User: The target is the ribosome assembly RNA-binding protein YhbY from Bacillota.

Target sequence: MTSKQRAKLRSLAMKTEPIYQIGKGGVSAAMLEGLSAALEKRELIKITVLRTCEQKASQIIEALARQLNAEPVTAVGNKIVLYRRSANENIEHIEF

Starting minibinder sequence: SPARDFYEIFMINFGKLSREESREQFQMLSLEQAKDLLEIFESEKGVSEEVIELLREVIKERQ

Reply: The structures and binding effects here are model predictions, so experiments might show something different.

User: The first round mutates the binder from Q to V at position 25 and M to T at position 28. What happens?

Reply: The variant is expected to be a far weaker binder than the start, which remains our reference, the best design so far. In the binder's second helix, Q25 lies against target Y20 and Q21 and hydrogen-bonds to the Q21 backbone, while M28 touches target Q21 and L50. The variant has no reliable placement. Both replacements are shorter and valine's side chain cannot hydrogen-bond, so either could be responsible.

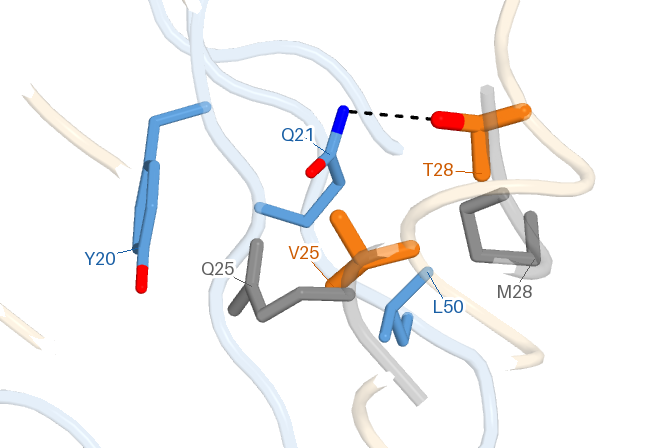
Q to V at position 25 and M to T at position 28, with old side chains gray, new ones orange, and target Y20, Q21 and L50 blue. The close-ups each come from a single predicted structure, whose polar contacts are dashed; only those that persist from model to model count as bonds in the text.

User: What about P to I at position 2 with D to E at position 36?

Reply: This pair scores above the reference in the predictions, and both mutations carry forward. Binder I2, in the first helix, touches target E17 just as proline does. Position 36, in the third helix, makes no lasting target contact with either side chain. The contacts don't explain the gain, and neither mutation can take sole credit.

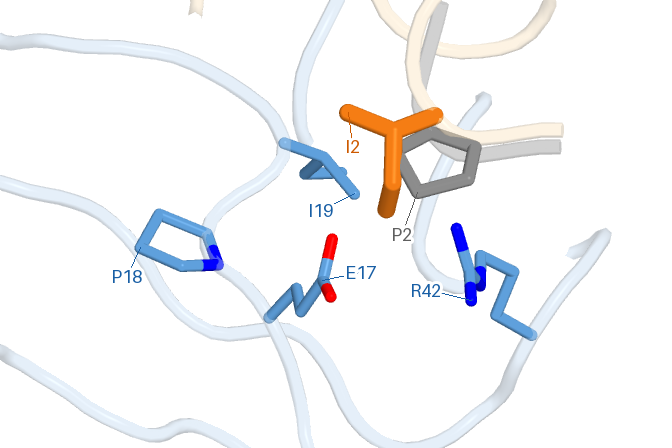
P to I at position 2, beside target E17, P18, I19 and R42.

User: And D to E at position 5 with L to F at position 17?

Reply: A much weaker binder is expected. In the first helix, binder D5 forms salt bridges with target K41 and R42, while the loop residue L17 only grazes target Y20. The variant cannot be placed with confidence. A longer acid might misalign the charges, or the ring might crowd the loop.

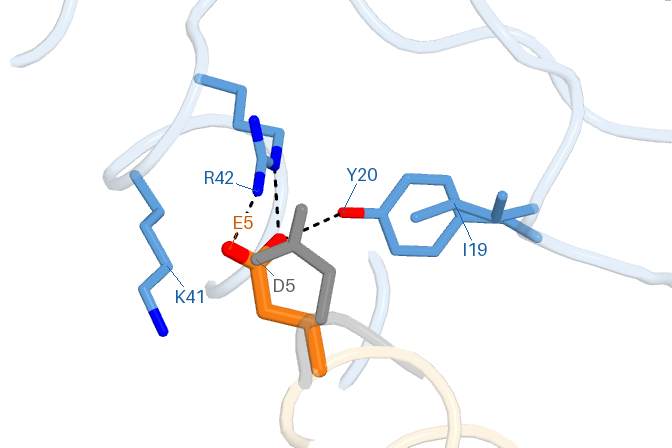
D to E at position 5, near target I19, Y20, K41 and R42.

User: How do F to L at position 6 and M to V at position 28 fare?

Reply: Together they score far below the reference in the modelling. Binder F6 rests against target Y20 and binder M28 against target Q21, but the variant's contacts are uncertain. Losing an aromatic ring and a long, flexible side chain plausibly loosens the packing over this target strand.

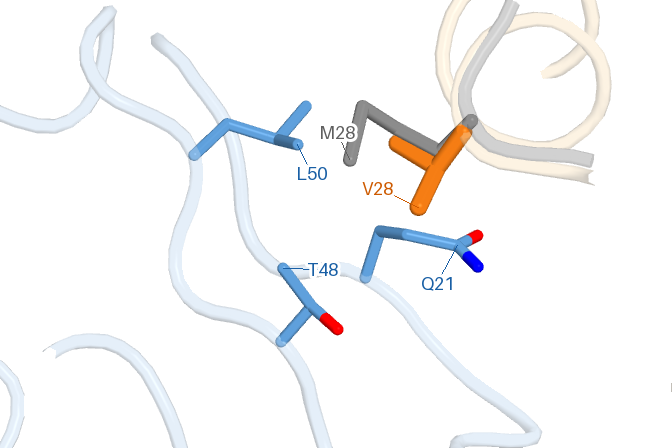
M to V at position 28, with target Q21, T48 and L50.

User: What comes of F to N at position 6 with I to T at position 9?

Reply: This design is expected to be a much weaker binder. Binder I9 nestles among target I19, Y20, G34 and A38, close to where binder F6 meets target Y20. With both positions smaller and more polar, no dependable complex emerges, probably because the first helix loses much of its hydrophobic face.

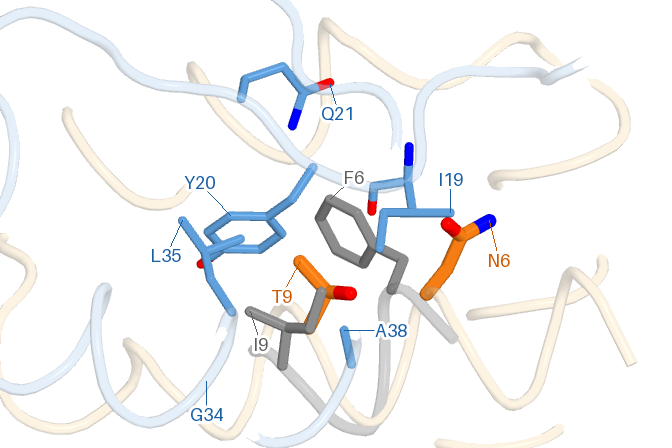
F to N at position 6 and I to T at position 9, overlaid on the earlier design's pose near target I19, Y20, G34 and A38.

User: What does K to R at position 60 do?

Reply: Predicted binding is about the same, so the reference keeps K60. Neither side chain makes steady contact with the target from this spot in the binder's fourth helix, and the positive charge is preserved.

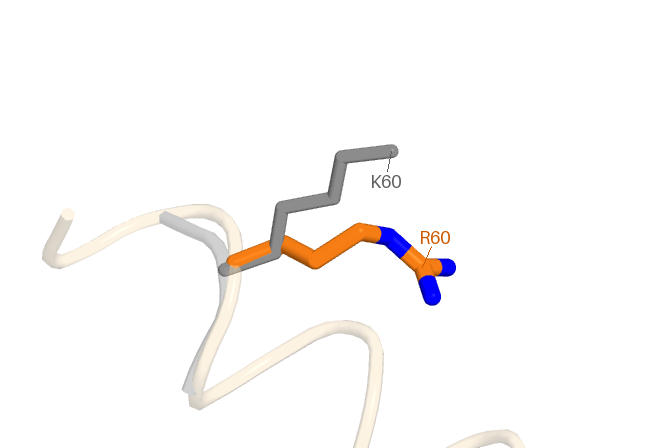
K to R at position 60, with no target residue close enough to draw.

User: How about N to L at position 13?

Reply: The prediction puts it below the reference. Binder N13, in the first helix, touches target A30 and hydrogen-bonds to the backbone of A30 and M31. Leucine packs against target Y20, A30 and M31 but gives up those bonds, and binder E24 also loses its hydrogen bond to target T52. The added packing apparently doesn't repay the polar losses.

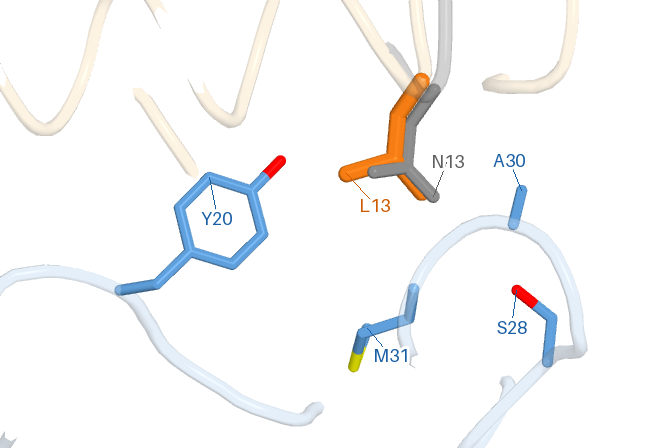
N to L at position 13, among target Y20, S28, A30 and M31.

User: This round pairs I to P at position 9 with I to G at position 12. What is the result?

Reply: It is expected to be a far weaker binder. In the reference, I9 fills the patch around target I19 and A38, and I12 leans on target E33 and G34. No trustworthy arrangement is found for the variant. Proline and glycine both remove hydrophobic bulk and tend to destabilize helices, so packing and fold may suffer together.

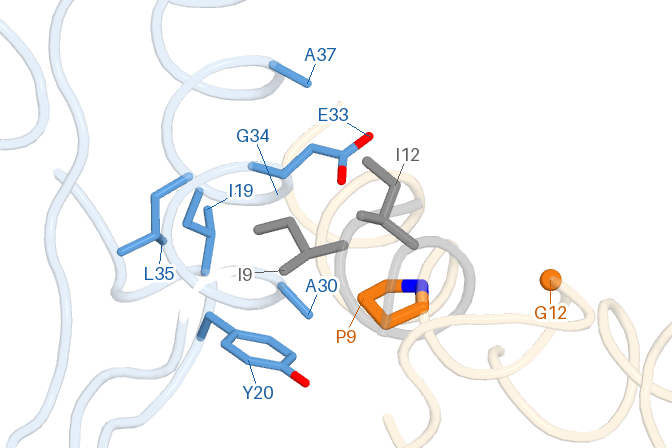
I to P at position 9 and I to G at position 12, overlaid on the earlier design's pose near target I19, Y20, E33 and G34.

User: And I to Q at position 9?

Reply: Glutamine scores far below the reference in the predictions. Isoleucine's contacts with target I19, Y20, G34 and A38 give way to an uncertain placement. Glutamine suits helices well, so the likelier problem is burying a polar amide against a nonpolar surface.

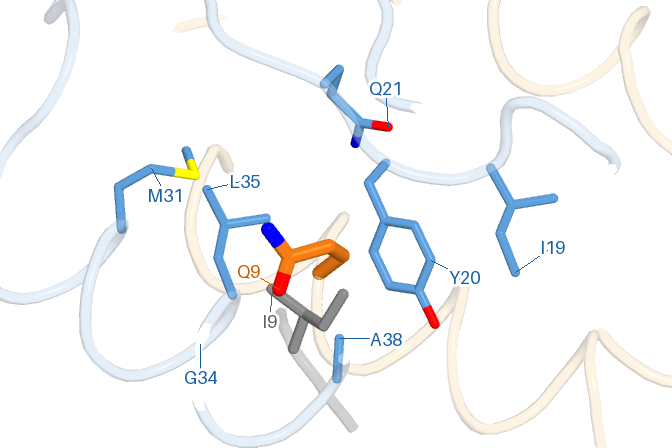
I to Q at position 9, facing target I19, Y20, G34 and A38.

User: What about I to Y at position 2 with I to M at position 9?

Reply: The pair is expected to make a much weaker binder. Binder I2 touches target E17 and binder I9 sits between the target's strand and helix, but neither replacement can be located reliably. Methionine keeps position 9 hydrophobic with a different shape, while tyrosine adds bulk at position 2. This round cannot separate their effects.

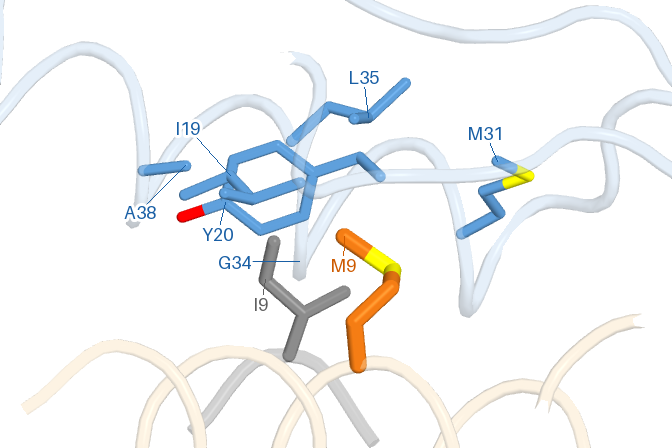
I to M at position 9, with target I19, Y20, G34 and A38.

User: How does the design respond to D to I at position 5 and E to S at position 21?

Reply: Its computed score falls far below the reference. Binder D5 pairs with target K41 and R42, whereas E21, in the second helix, merely brushes target G25. The variant has no well-defined binding mode. Removing the charge at position 5 is the more plausible cause, though it isn't isolated.

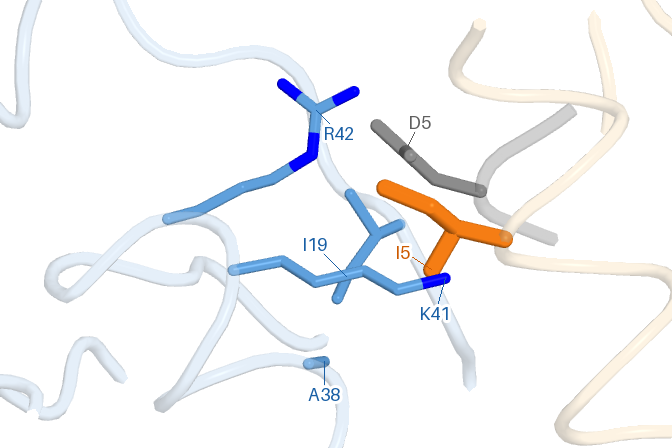
D to I at position 5, near target I19, A38, K41 and R42.

User: What does I to Y at position 2 do alone?

Reply: It is expected to give a far weaker binder. Isoleucine's contact with target E17 has no reliable counterpart, as the whole placement becomes uncertain. The ring may be too large for a site that accepts proline and isoleucine. Since this mutation suffices for a large drop, the effect of methionine at position 9 stays unresolved.

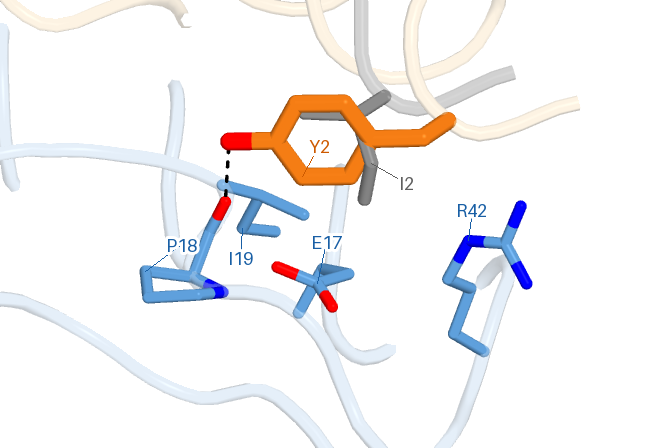
I to Y at position 2, beside target E17, P18, I19 and R42.

User: And N to L at position 13 combined with M to F at position 28?

Reply: The combination is predicted to be about level with the reference and isn't carried forward. Binder L13 touches target A30 and M31 without asparagine's hydrogen bonds, while F28 extends methionine's contact with target Q21 to T48 and L50. Binder Q25 gains a backbone hydrogen bond to target Q21, and binder Q33 loses its bond to target E17. Because L13 alone scores lower, phenylalanine seems to compensate, perhaps through broader packing.

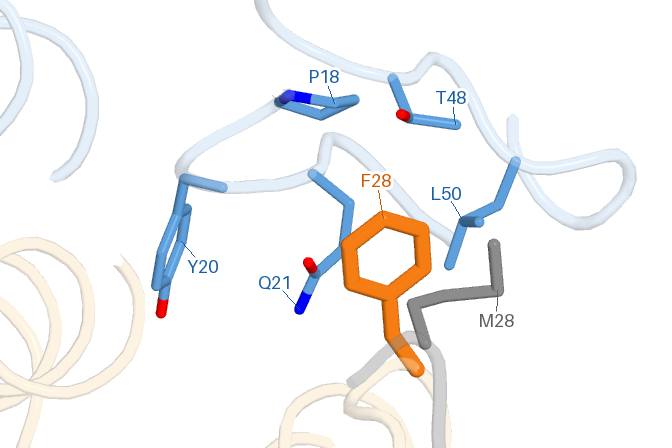
M to F at position 28, with target P18, Y20, Q21, T48 and L50.

User: What happens with just I to T at position 9?

Reply: The modelled variant scores far below the reference. Isoleucine's packing against target I19, Y20, G34 and A38 is replaced by no convincing fit. Threonine is similarly branched but smaller and carries a hydroxyl, which suggests that branching cannot substitute for nonpolar bulk.

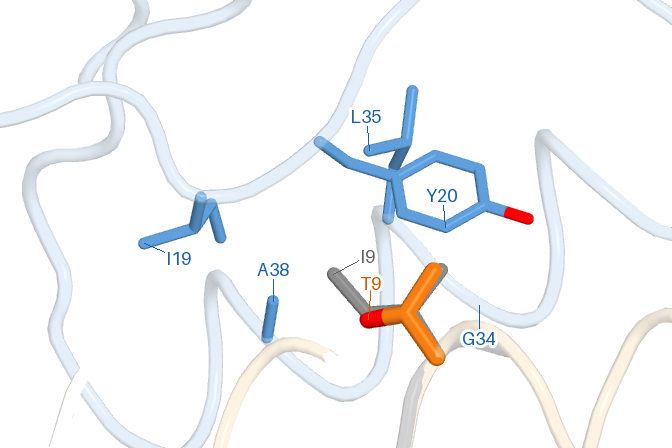
I to T at position 9, overlaid on the earlier design's pose near target I19, Y20, G34 and A38.

User: How about N to H at position 13?

Reply: This is expected to be a much stronger binder, and it becomes the reference. Asparagine hydrogen-bonds to the backbone of target A30 and M31. Histidine instead bonds to target Y20 and packs against Y20, A30 and M31. Leucine can reach those same residues, so the advantage probably comes from combining a flat packing surface with a hydrogen bond.

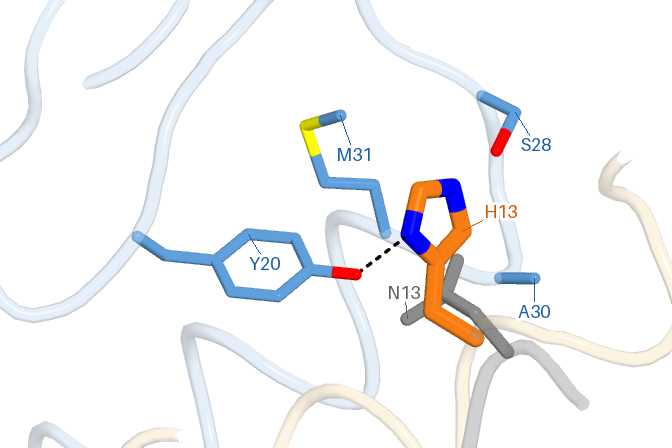
N to H at position 13, among target Y20, S28, A30 and M31.

User: What does D to E at position 5 do on this reference?

Reply: It scores far lower in the predictions. Glutamate still touches target I19 and R42 and keeps the R42 salt bridge, but loses the one to K41. Binder M28 also loses contact with target P18, I19 and Y20, although binder E24 gains a hydrogen bond to the target K24 backbone and packing against T52. With charge unchanged, the extra length appears to shift the interface unfavorably.

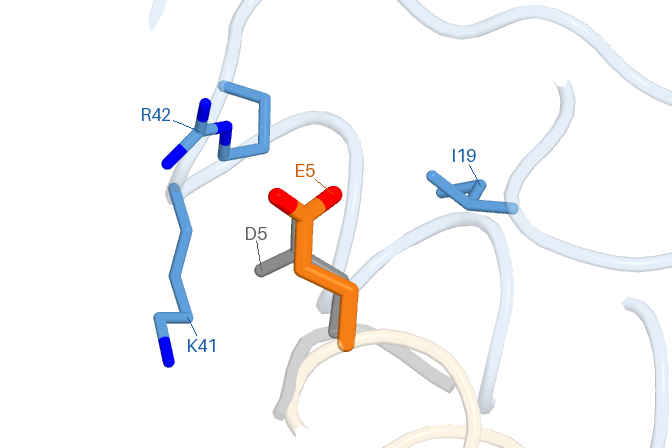
D to E at position 5, beside target I19, K41 and R42.

User: What about H to A at position 13 with F to A at position 14?

Reply: A far weaker binder is expected. Binder A13 retains only the contact with target A30, losing the Y20 hydrogen bond and the packing against Y20 and M31. Binder E24 also lets go of target L50 and T52, and Q25 stops packing against target Q21. Position 14 has no steady target contact either way, but F14 might support the binder's fold, so both mutations could contribute.

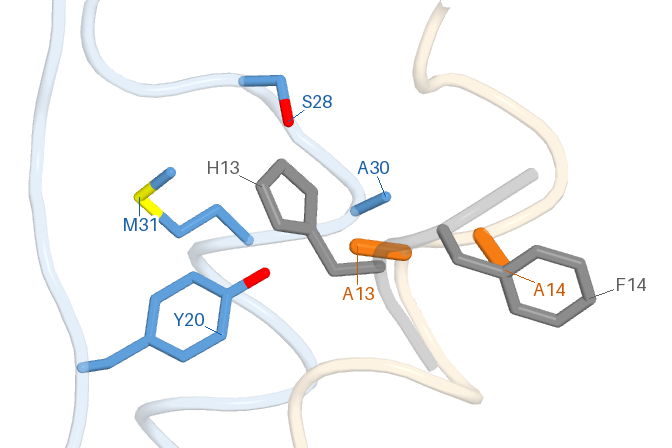
H to A at position 13 and F to A at position 14, with target Y20, S28, A30 and M31.

User: And I to P at position 9 by itself?

Reply: Proline scores far below the reference in the modelling. Where isoleucine fits against target I19, Y20, G34 and A38, the variant has no credible placement. Proline lacks the backbone hydrogen-bond donor a helix needs, so it probably distorts the first helix as well as reducing the packing.

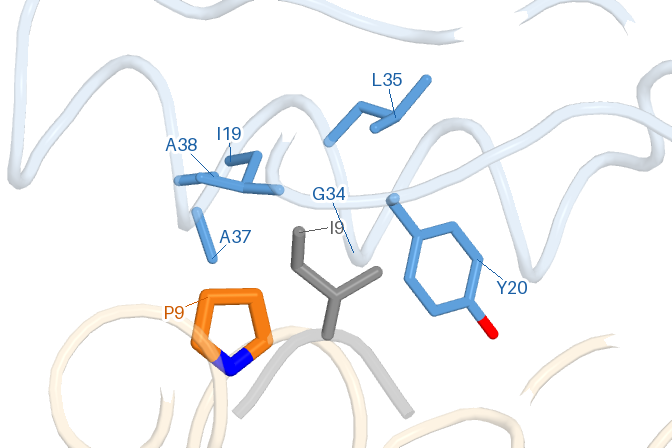
I to P at position 9, overlaid on the earlier design's pose near target I19, Y20, G34 and A38.

User: Which design is best overall?

Reply: It carries P to I at position 2, N to H at position 13 and D to E at position 36. It is expected to be a much stronger binder than the start, and its interface is predicted with confidence.

Final sequence: SIARDFYEIFMIHFGKLSREESREQFQMLSLEQAKELLEIFESEKGVSEEVIELLREVIKERQ

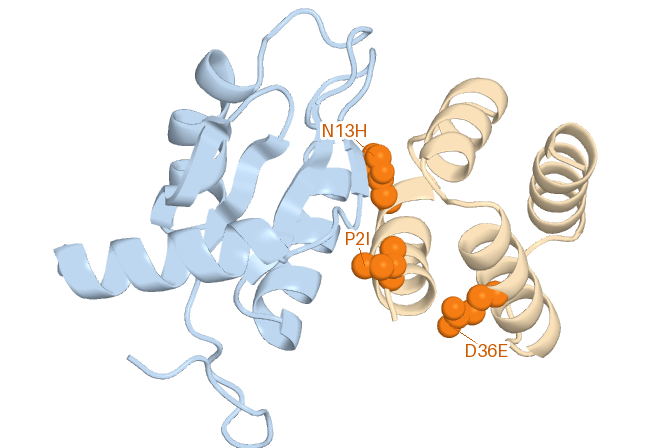
The final complex, with the target pale blue, the binder pale orange and the side chains that differ from the start as orange spheres.

User: What does this target want from a binder?

Reply: The predictions favor a first helix with a hydrophobic face: I9 against target I19, Y20, G34 and A38, flanked by binder F6 and I12. At position 13 they favor histidine, which both packs and hydrogen-bonds to target Y20. At position 5 they prefer the short acid aspartate, bridging target K41 and R42, with binder E8 also pairing with K41.

In the second helix, E24 and Q25 supply hydrogen bonds to target Q21, and E24 also bonds to target T52. A large hydrophobic residue at position 28, methionine or possibly phenylalanine, covers the area around target Q21. These preferences are less certain, since none of these positions is mutated alone.

The predictions disfavor polar residues or proline at position 9, glutamate at position 5, tyrosine at position 2, and leucine on its own at position 13. Paired mutations that shrink interface side chains also score poorly.